Engineer: The surface this nanobody covers is a stretch of beta strands and adjoining loops on single-stranded DNA-binding protein from Bifidobacterium. Numbering is sequential along each chain, with no antibody scheme.

The target is: MSINEIKTTVFGFMGTQPARLGQPGTTPVCSFRLGSTPAYYDAAAGVWKRKSTTWLTVKAFRTLAVNALACLHKGDPVMVTGSLVTEEWTSDGQPHSSLVLVADGIGHDLARGQDTFTRIRSGTAPIDEGAAGADPWTTPLTSSPSETAPASSVPSAAERTPVGTSNAG

The starting binder is: EVQLVESGGGLVQPGGSLRLSCAASGYNMYFNLISWVRQAPGKGLEWVATILEYLNDIDYVDSVKGRFTISRDNAKKSLYLQMNSLRAEDTAVYYCAKEDTFENGKFSRGQGTLVTVSS

Backbone model:
Amino acid sequence: MSINEIKTTVFGFMGTQPARLGQPGTTPVCSFRLGSTPAYYDAAAGVWKRKSTTWLTVKAFRTLAVNALACLHKGDPVMVTGSLVTEEWTSDGQPHSSLVLVADGIGHDLARGQDTFTRIRSGTAPIDEGAAGADPWTTPLTSSPSETAPASSVPSAAERTPVGTSNAG
Amino acid sequence: EVQLVESGGGLVQPGGSLRLSCAASGYNMYFNLISWVRQAPGKGLEWVATILEYLNDIDYVDSVKGRFTISRDNAKKSLYLQMNSLRAEDTAVYYCAKEDTFENGKFSRGQGTLVTVSS
């Protein structure tokens, strides 16, 4: 149980390529910079105007990290939902902190372009097709080594050759 | 830089045990991968073990699985490496390390603690 979580959704763009943190074989962790620039229509001037860009570091873990690394690129329009937390560190004897968005979900922002989806089956248990009509995306992402009751629940009714990444620019 | 201080190294016979400690100050490392790495004399750095507290995920290099256990004590802001059934090839300087989120490709480590496994 968590209290005082700051849950948020941020629409913006990839400011950097996503980067894998850690050694090969460890839990996948992905990090990238997310820029969000609010805009409004100025009716008197007849034009759209932009406010200052807010920058966040995004971290993603496990399956989300792997997929983000494979399919997101610098400049991509994205939406990210998750928890906003403070990360602290010391550099050259001086304390620092920054806000980090720990992602629960990431997607391309389809208001800005189109995408092609490729289903990824890595590590996924077979789906019981006898559950007929089940939502193919209601299975939680695999995050624990031992509890996977819903982890087997992605249908394979449409076979696609995966390419894992689509470019939406 | 991260302020990490390793301790607990020493001389031990093959088959023996040691527990290494890493004191971390001034850090909220909950969402970061924290690792033990080691450097044998005249060799490069070798990754040994990693913990990610957020997911309670722990990974080991194959050569130490079943012999080494990484753990954490959040109240003391400390990371531990319990090393059992030590072998001569475990002789190295052991470091704890944190990969820098804001300077990709860099990691911070302490000064290390020497483990010598010899008869």

Analyst: All structures and effects on binding here are computed, and none is measured. Each trial builds on the best design so far, the reference, and is compared with it.

Engineer: Binder Phe31, in CDR1, rests against target Val85 and Val102, and its backbone hydrogen-bonds to Lys59. Explain whether Phe31Tyr gains or loses affinity.

Analyst: It gains predicted affinity and becomes the reference. Tyrosine keeps the same partners, while binder Tyr27 loses its packing against target Trp89. These contacts don't explain the gain.

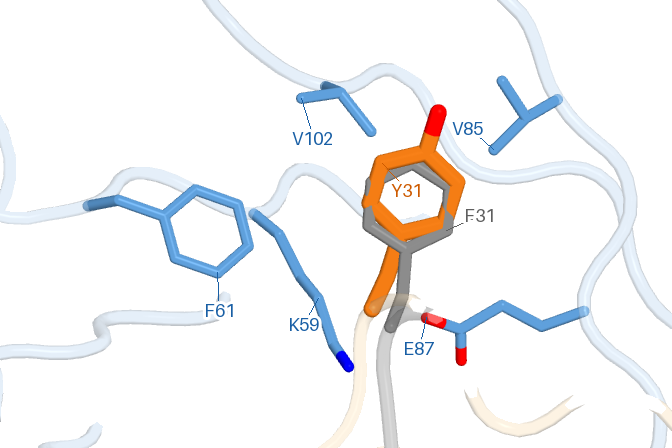
Phe31Tyr near target Lys59, Val85 and Val102, with the old side chain gray, the new one orange and target residues blue. The close-ups each come from a single predicted structure, whose polar contacts are dashed; a bond that most other predictions lack is treated as absent in the text.

Engineer: Binder Asn32 hydrogen-bonds to target Lys59, and Leu55, in CDR2, lies against target Phe61 and Arg62. How does Asn32Lys/Leu55Gln change affinity?

Analyst: It probably lowers it sharply, according to the prediction, and no reliable pose emerges. Lysine may repel target Lys59, and glutamine may suit Phe61 poorly, but the effects can't be separated.

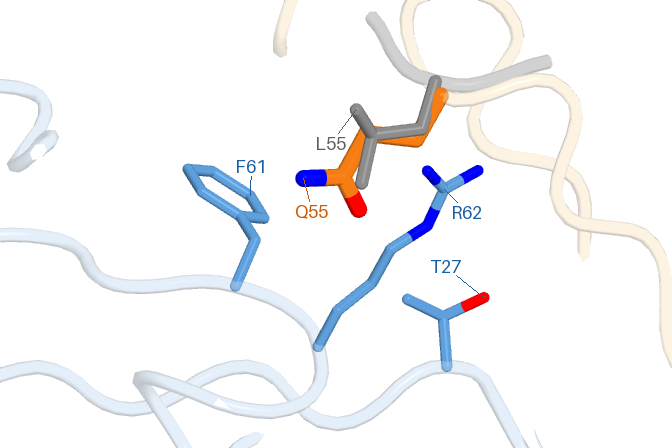
Leu55Gln overlaid on the earlier pose, beside target Phe61 and Arg62.

Engineer: Binder Tyr31 covers target Val85 and Val102, while Phe102, in CDR3, has no consistent partner. Were the binder to carry Tyr31Thr/Phe102Leu, how would it fare?

Analyst: Likely far worse than the reference, with its modelled position uncertain. Threonine may be too short to cover the valines, though losing either ring could matter.

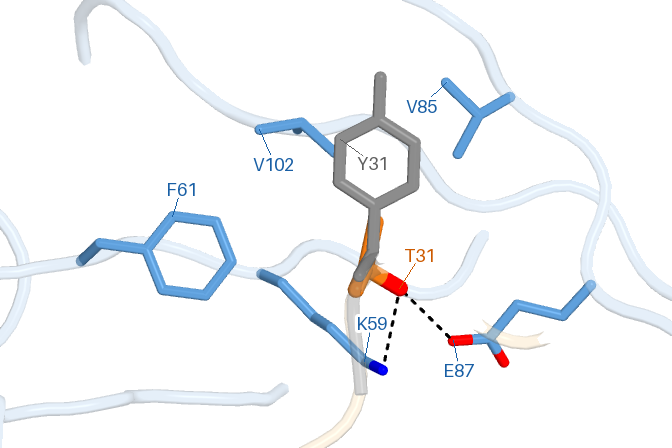
Tyr31Thr with target Lys59, Val85 and Val102.

Engineer: Binder Leu33 touches target Leu21 and Val29. Does Leu33Tyr/Phe102Met, which also replaces that unengaged phenylalanine, lose affinity?

Analyst: Yes, a large loss is predicted, without a dependable pose. Tyrosine might crowd a hydrophobic spot that fits leucine, but methionine could share the blame.

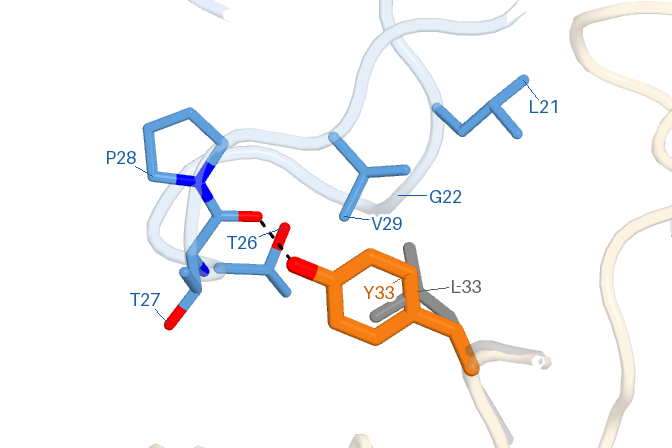
Leu33Tyr with target Leu21, Thr27 and Val29.

Engineer: Binder Tyr27 grazes target Glu88, and binder Phe107 makes no lasting contact. Is Tyr27Lys/Phe107Asp favourable for binding?

Analyst: No, it is predicted to be strongly unfavourable, and the binder has no clear placement. Such sparse contacts don't explain it; exchanging aromatic rings for charges may disturb the binder's own loops.

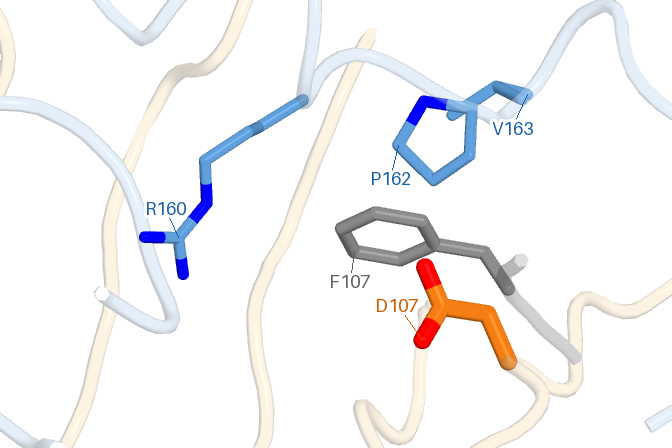
Phe107Asp overlaid on the earlier pose, near target Arg160, Pro162 and Val163.

Engineer: Neither Thr101 nor Glu103 in CDR3 holds the target steadily. Is Thr101Arg/Glu103Thr a gain or a loss?

Analyst: Seemingly a heavy loss in predicted binding, with no trustworthy complex. The old contacts offer no explanation, though the bulky arginine and more positive loop might sit badly near target Lys59.

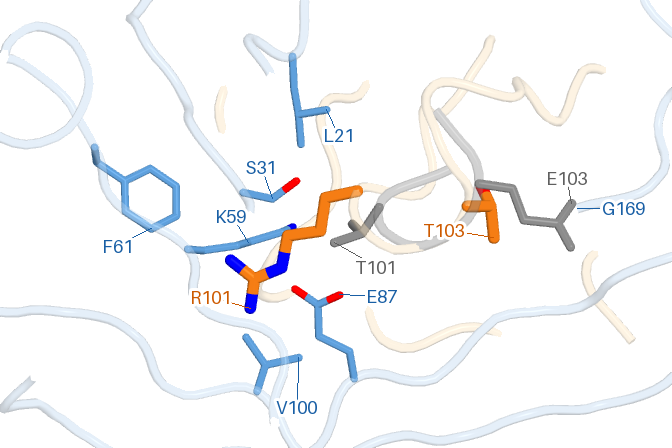
Thr101Arg/Glu103Thr overlaid on the earlier pose, near target Ser31, Lys59 and Glu87.

Engineer: Binder Asn32 has that hydrogen bond to target Lys59. Explain whether Asn32Ile gains or loses affinity.

Analyst: Neither; predicted affinity is about conserved, and the reference stays. Isoleucine only brushes target Lys59 and Glu87. Binder Tyr27 regains target Trp89, and binder Asp100 forms a backbone-to-backbone hydrogen bond with target Gly22, which may offset the missing bond.

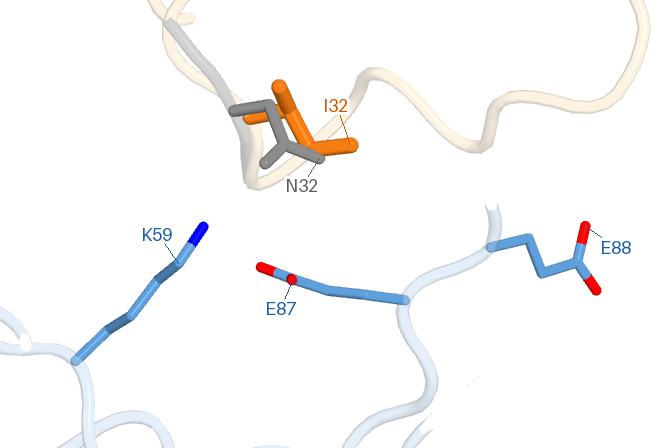
Asn32Ile with target Lys59, Glu87 and Glu88.

Engineer: In CDR3, Glu99 leans on target Leu21, while binder Asn104 has no regular partner. How does Glu99Asp/Asn104Pro change affinity?

Analyst: It is predicted to raise it, and both substitutions carry forward. Asp99 hydrogen-bonds to the target's Gly22 backbone and forms a salt bridge with its Arg160. Pro104 settles against target Ala19 and Leu21, and binder Thr101 now engages target Ser31 and Glu87. Proline may stiffen the loop while adding hydrophobic contact, but neither substitution can be credited alone.

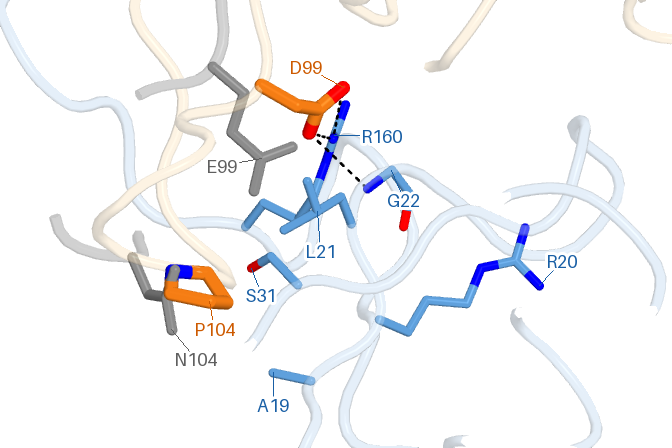
Glu99Asp/Asn104Pro with target Ala19, Leu21, Gly22 and Arg160.

Engineer: Binder Tyr31 now meets target Phe61 as well as the valines, and binder Leu52 touches target Thr27 and Phe61. How would Tyr31Trp/Leu52Asp fare?

Analyst: Likely far worse than the reference; the prediction gives no convincing pose. Burying aspartate beside Phe61 could be costly, and tryptophan may be too large.

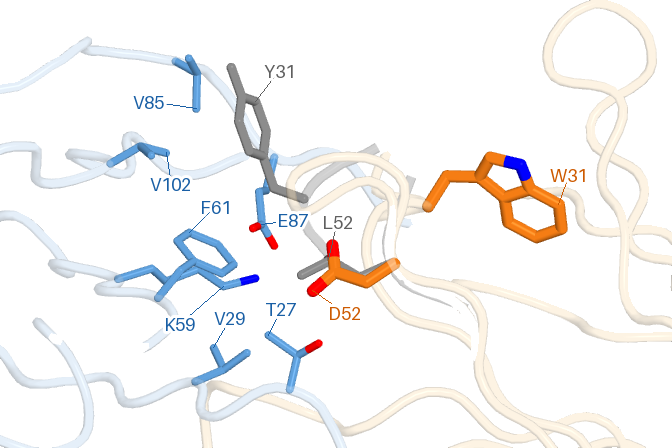
Tyr31Trp/Leu52Asp overlaid on the earlier pose, near target Thr27, Phe61 and Val85.

Engineer: Binder Phe102 now nestles among target Thr57, Trp89, Ser98 and Val100. Does Leu52Tyr/Phe102Asn, which also changes the leucine against target Phe61, lose affinity?

Analyst: Yes, computed affinity falls steeply, and the arrangement is uncertain. Asparagine probably can't replace the ring's broad nonpolar surface, and tyrosine may overfill the leucine's space.

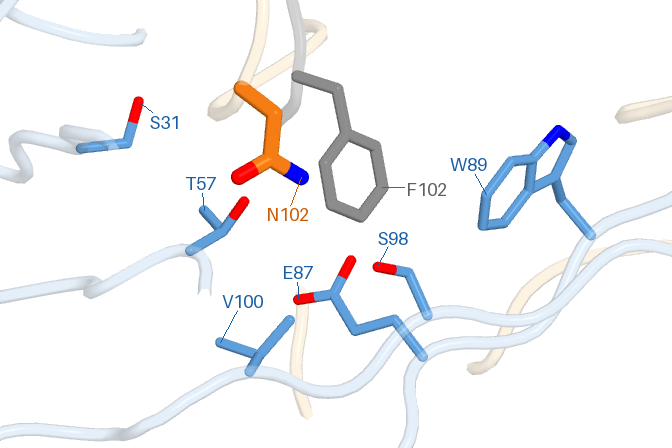
Phe102Asn overlaid on the earlier pose, among target Thr57, Trp89, Ser98 and Val100.

Engineer: Binder Tyr27 rests on target Trp89. Binder Asp57 hydrogen-bonds to target Thr27 and forms a salt bridge with Arg62. Is Tyr27Lys/Asp57Gly favourable?

Analyst: No, it is expected to be very unfavourable, with no settled pose. Glycine removes those side-chain interactions and may loosen CDR2. However, Tyr27Lys appears in another large loss and could be responsible too.

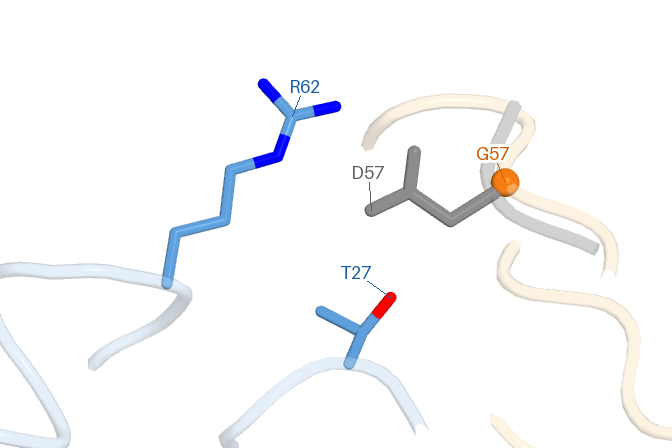
Asp57Gly overlaid on the earlier pose, beside target Thr27 and Arg62.

Engineer: Binder Asp57 holds target Thr27 and Arg62, and binder Phe107 now touches target Thr161. Is Asp57Ser/Phe107Tyr a gain or a loss?

Analyst: Seemingly a wash in the prediction, so neither is kept. Serine retains the Thr27 hydrogen bond without the salt bridge, and tyrosine finds no steady partner. The pose shifts, costing other CDR2 contacts, while binder Val2 reaches target Trp89 and binder Asp99 pairs with target Lys59. These changes may balance out.

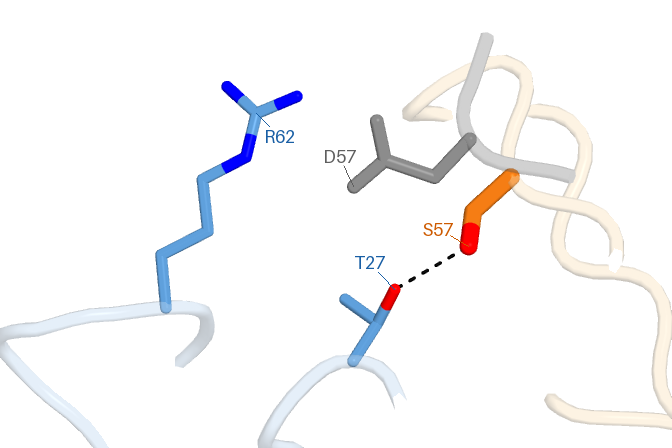
Asp57Ser with target Thr27 and Arg62.

Engineer: Binder Leu55 lies against target Phe61 and Arg62, its backbone hydrogen-bonded to the arginine. Explain whether Leu55His gains or loses affinity.

Analyst: It loses a great deal of predicted affinity and can't be placed reliably. Here a single substitution is responsible. The site seems to prefer an aliphatic side chain to a polar one, which also fits the glutamine variant.

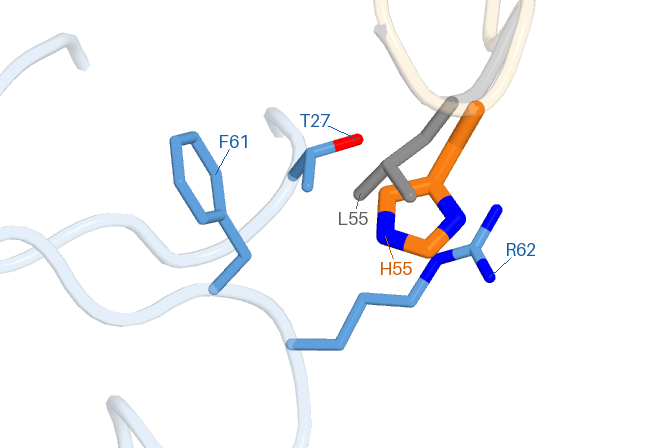
Leu55His overlaid on the earlier pose, beside target Phe61 and Arg62.

Engineer: Binder Phe107 contacts target Thr161. How does Phe107Tyr alone change affinity?

Analyst: It probably lowers it, as modelled. Tyrosine hydrogen-bonds to target Gln23, but the pose shifts: binder Thr101 loses its packing against target Glu87, and binder Phe102 leaves target Thr57 and Val100. The new bond may not repay that packing. Since the pairing with Asp57Ser comes out level, the cost appears to depend on context.

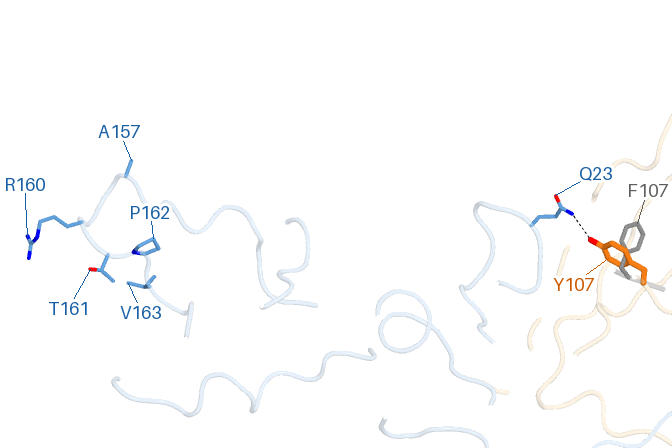
Phe107Tyr with target Gln23, Arg160 and Thr161.

Engineer: Binder Asp100 just skims target Leu21, and binder Phe107 still meets target Thr161. Were the binder to carry Asp100Asn/Phe107Leu, how would it fare?

Analyst: Likely better than the reference, by the prediction, and both are kept. Asn100 still only skims Leu21, and Leu107 has no stable contact. Packing appears elsewhere, between binder Asp59, Asp99 and Phe102 and target Gly25, Leu21 and Glu87, respectively. The benefit may be indirect, through better seating of the loops, and belongs to the pair.

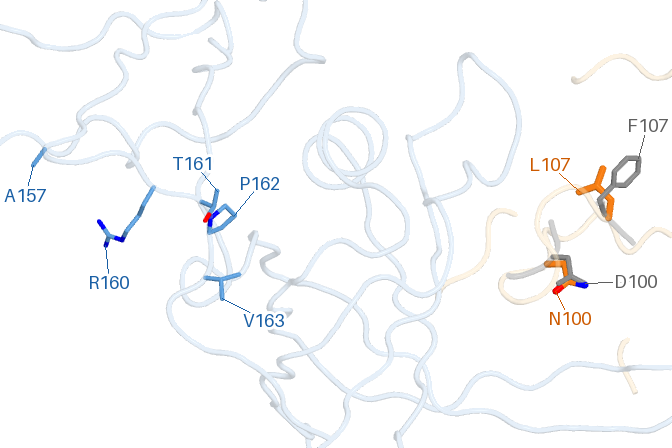
Asp100Asn/Phe107Leu with target Arg160, Thr161 and Pro162.

Engineer: Binder Tyr27 now lies against target Glu88 and hydrogen-bonds to Thr90, while binder Asp99 simply touches target Leu21. Does Tyr27Phe/Asp99Glu lose affinity?

Analyst: Yes, predicted affinity is lost. Phe27 only grazes target Glu88 and Trp89, and binder Tyr31 loses target Phe61. Glu99 keeps Leu21 and adds a hydrogen bond to the target's Gly22 backbone. Removing the tyrosine hydroxyl is a plausible cause, though it isn't isolated.

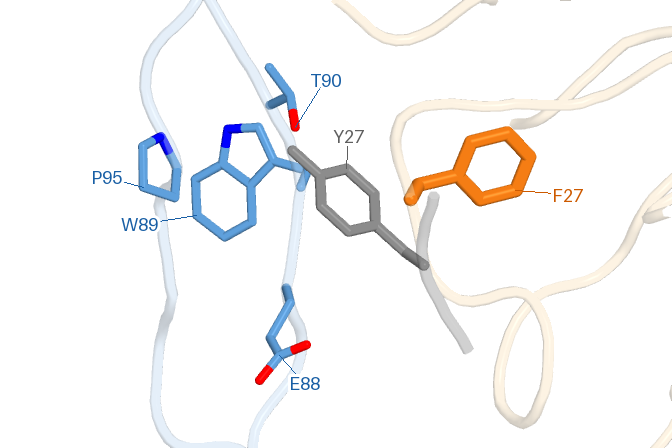
Tyr27Phe with target Glu88, Trp89 and Thr90.

Engineer: Binder Tyr31 covers target Phe61, Val85 and Val102, with binder Asp99 against target Leu21. Is Tyr31Asn/Asp99Lys favourable?

Analyst: No, it is computed to be highly unfavourable, leaving no credible pose. Asparagine may leave the hydrophobic patch uncovered, and the charge reversal could bring repulsion from target Lys59 or Arg160.

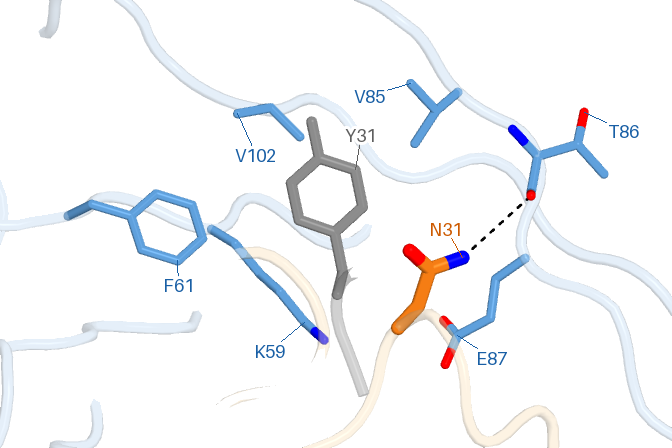
Tyr31Asn with target Phe61, Val85 and Val102.

Engineer: Binder Asp57 holds target Thr27 and Arg62. Binder Thr101 hydrogen-bonds to target Lys59 and Glu87, and through its backbone to Ser31. Is Asp57Leu/Thr101His a gain or a loss?

Analyst: Seemingly a large loss in predicted binding, with the pose unresolved. Leucine can't supply aspartate's polar interactions, and histidine may not fit the threonine's space.

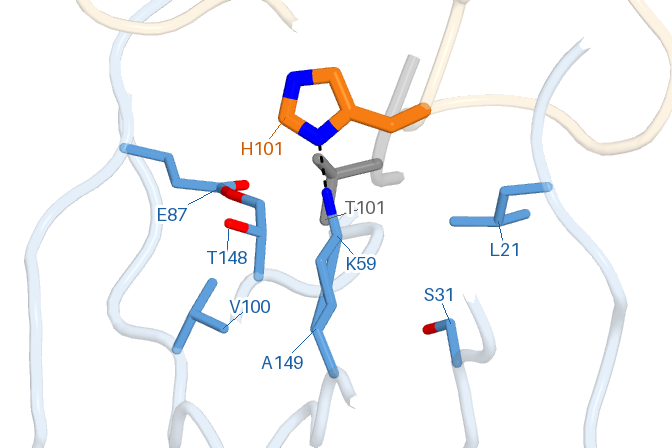
Thr101His with target Ser31, Lys59 and Glu87.

Engineer: Which design ranks highest overall?

Analyst: The one carrying Phe31Tyr/Glu99Asp/Asp100Asn/Asn104Pro/Phe107Leu. It is predicted to bind far better than the start, with a confidently modelled interface.

Its sequence is: EVQLVESGGGLVQPGGSLRLSCAASGYNMYYNLISWVRQAPGKGLEWVATILEYLNDIDYVDSVKGRFTISRDNAKKSLYLQMNSLRAEDTAVYYCAKDNTFEPGKLSRGQGTLVTVSS

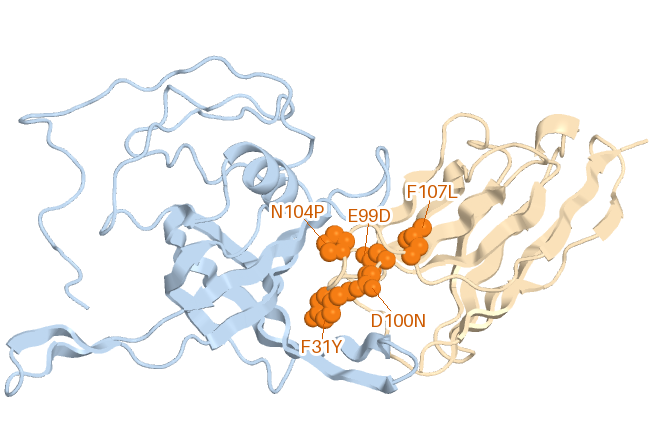
The final complex, with the target pale blue, the binder pale orange and side chains that differ from the start as orange spheres.

Engineer: What does this target want from a binder?

Analyst: The predictions favour hydrophobic cover over target Phe61, Val85 and Val102, supplied by tyrosines at binder positions 31 and 54 and leucines at 52 and 55. Binder Phe102 covers target Trp89 and Val100, while binder Leu33 and Pro104 gather around target Leu21. Single substitutions support Tyr31 and Leu55; the rest is inferred from contacts and paired changes.

Around that packing, they favour well-fitted polar groups on the binder: a small Thr101 between target Lys59 and Glu87, Tyr27 reaching target Thr90, and aspartates at 57 and 59 beside target Thr27. Binder position 32 tolerates isoleucine, and 57 tolerates serine alongside Tyr107. The preferred CDR3 also has Asp99, Asn100 and Leu107.

They disfavour histidine at binder position 55 and tyrosine alone at 107. With less certainty about the individual cause, they also disfavour removing the rings at 27, 31 or 102, enlarging 33, 52 or 101, burying a charge at 52, and placing lysine at 27, 32 or 99.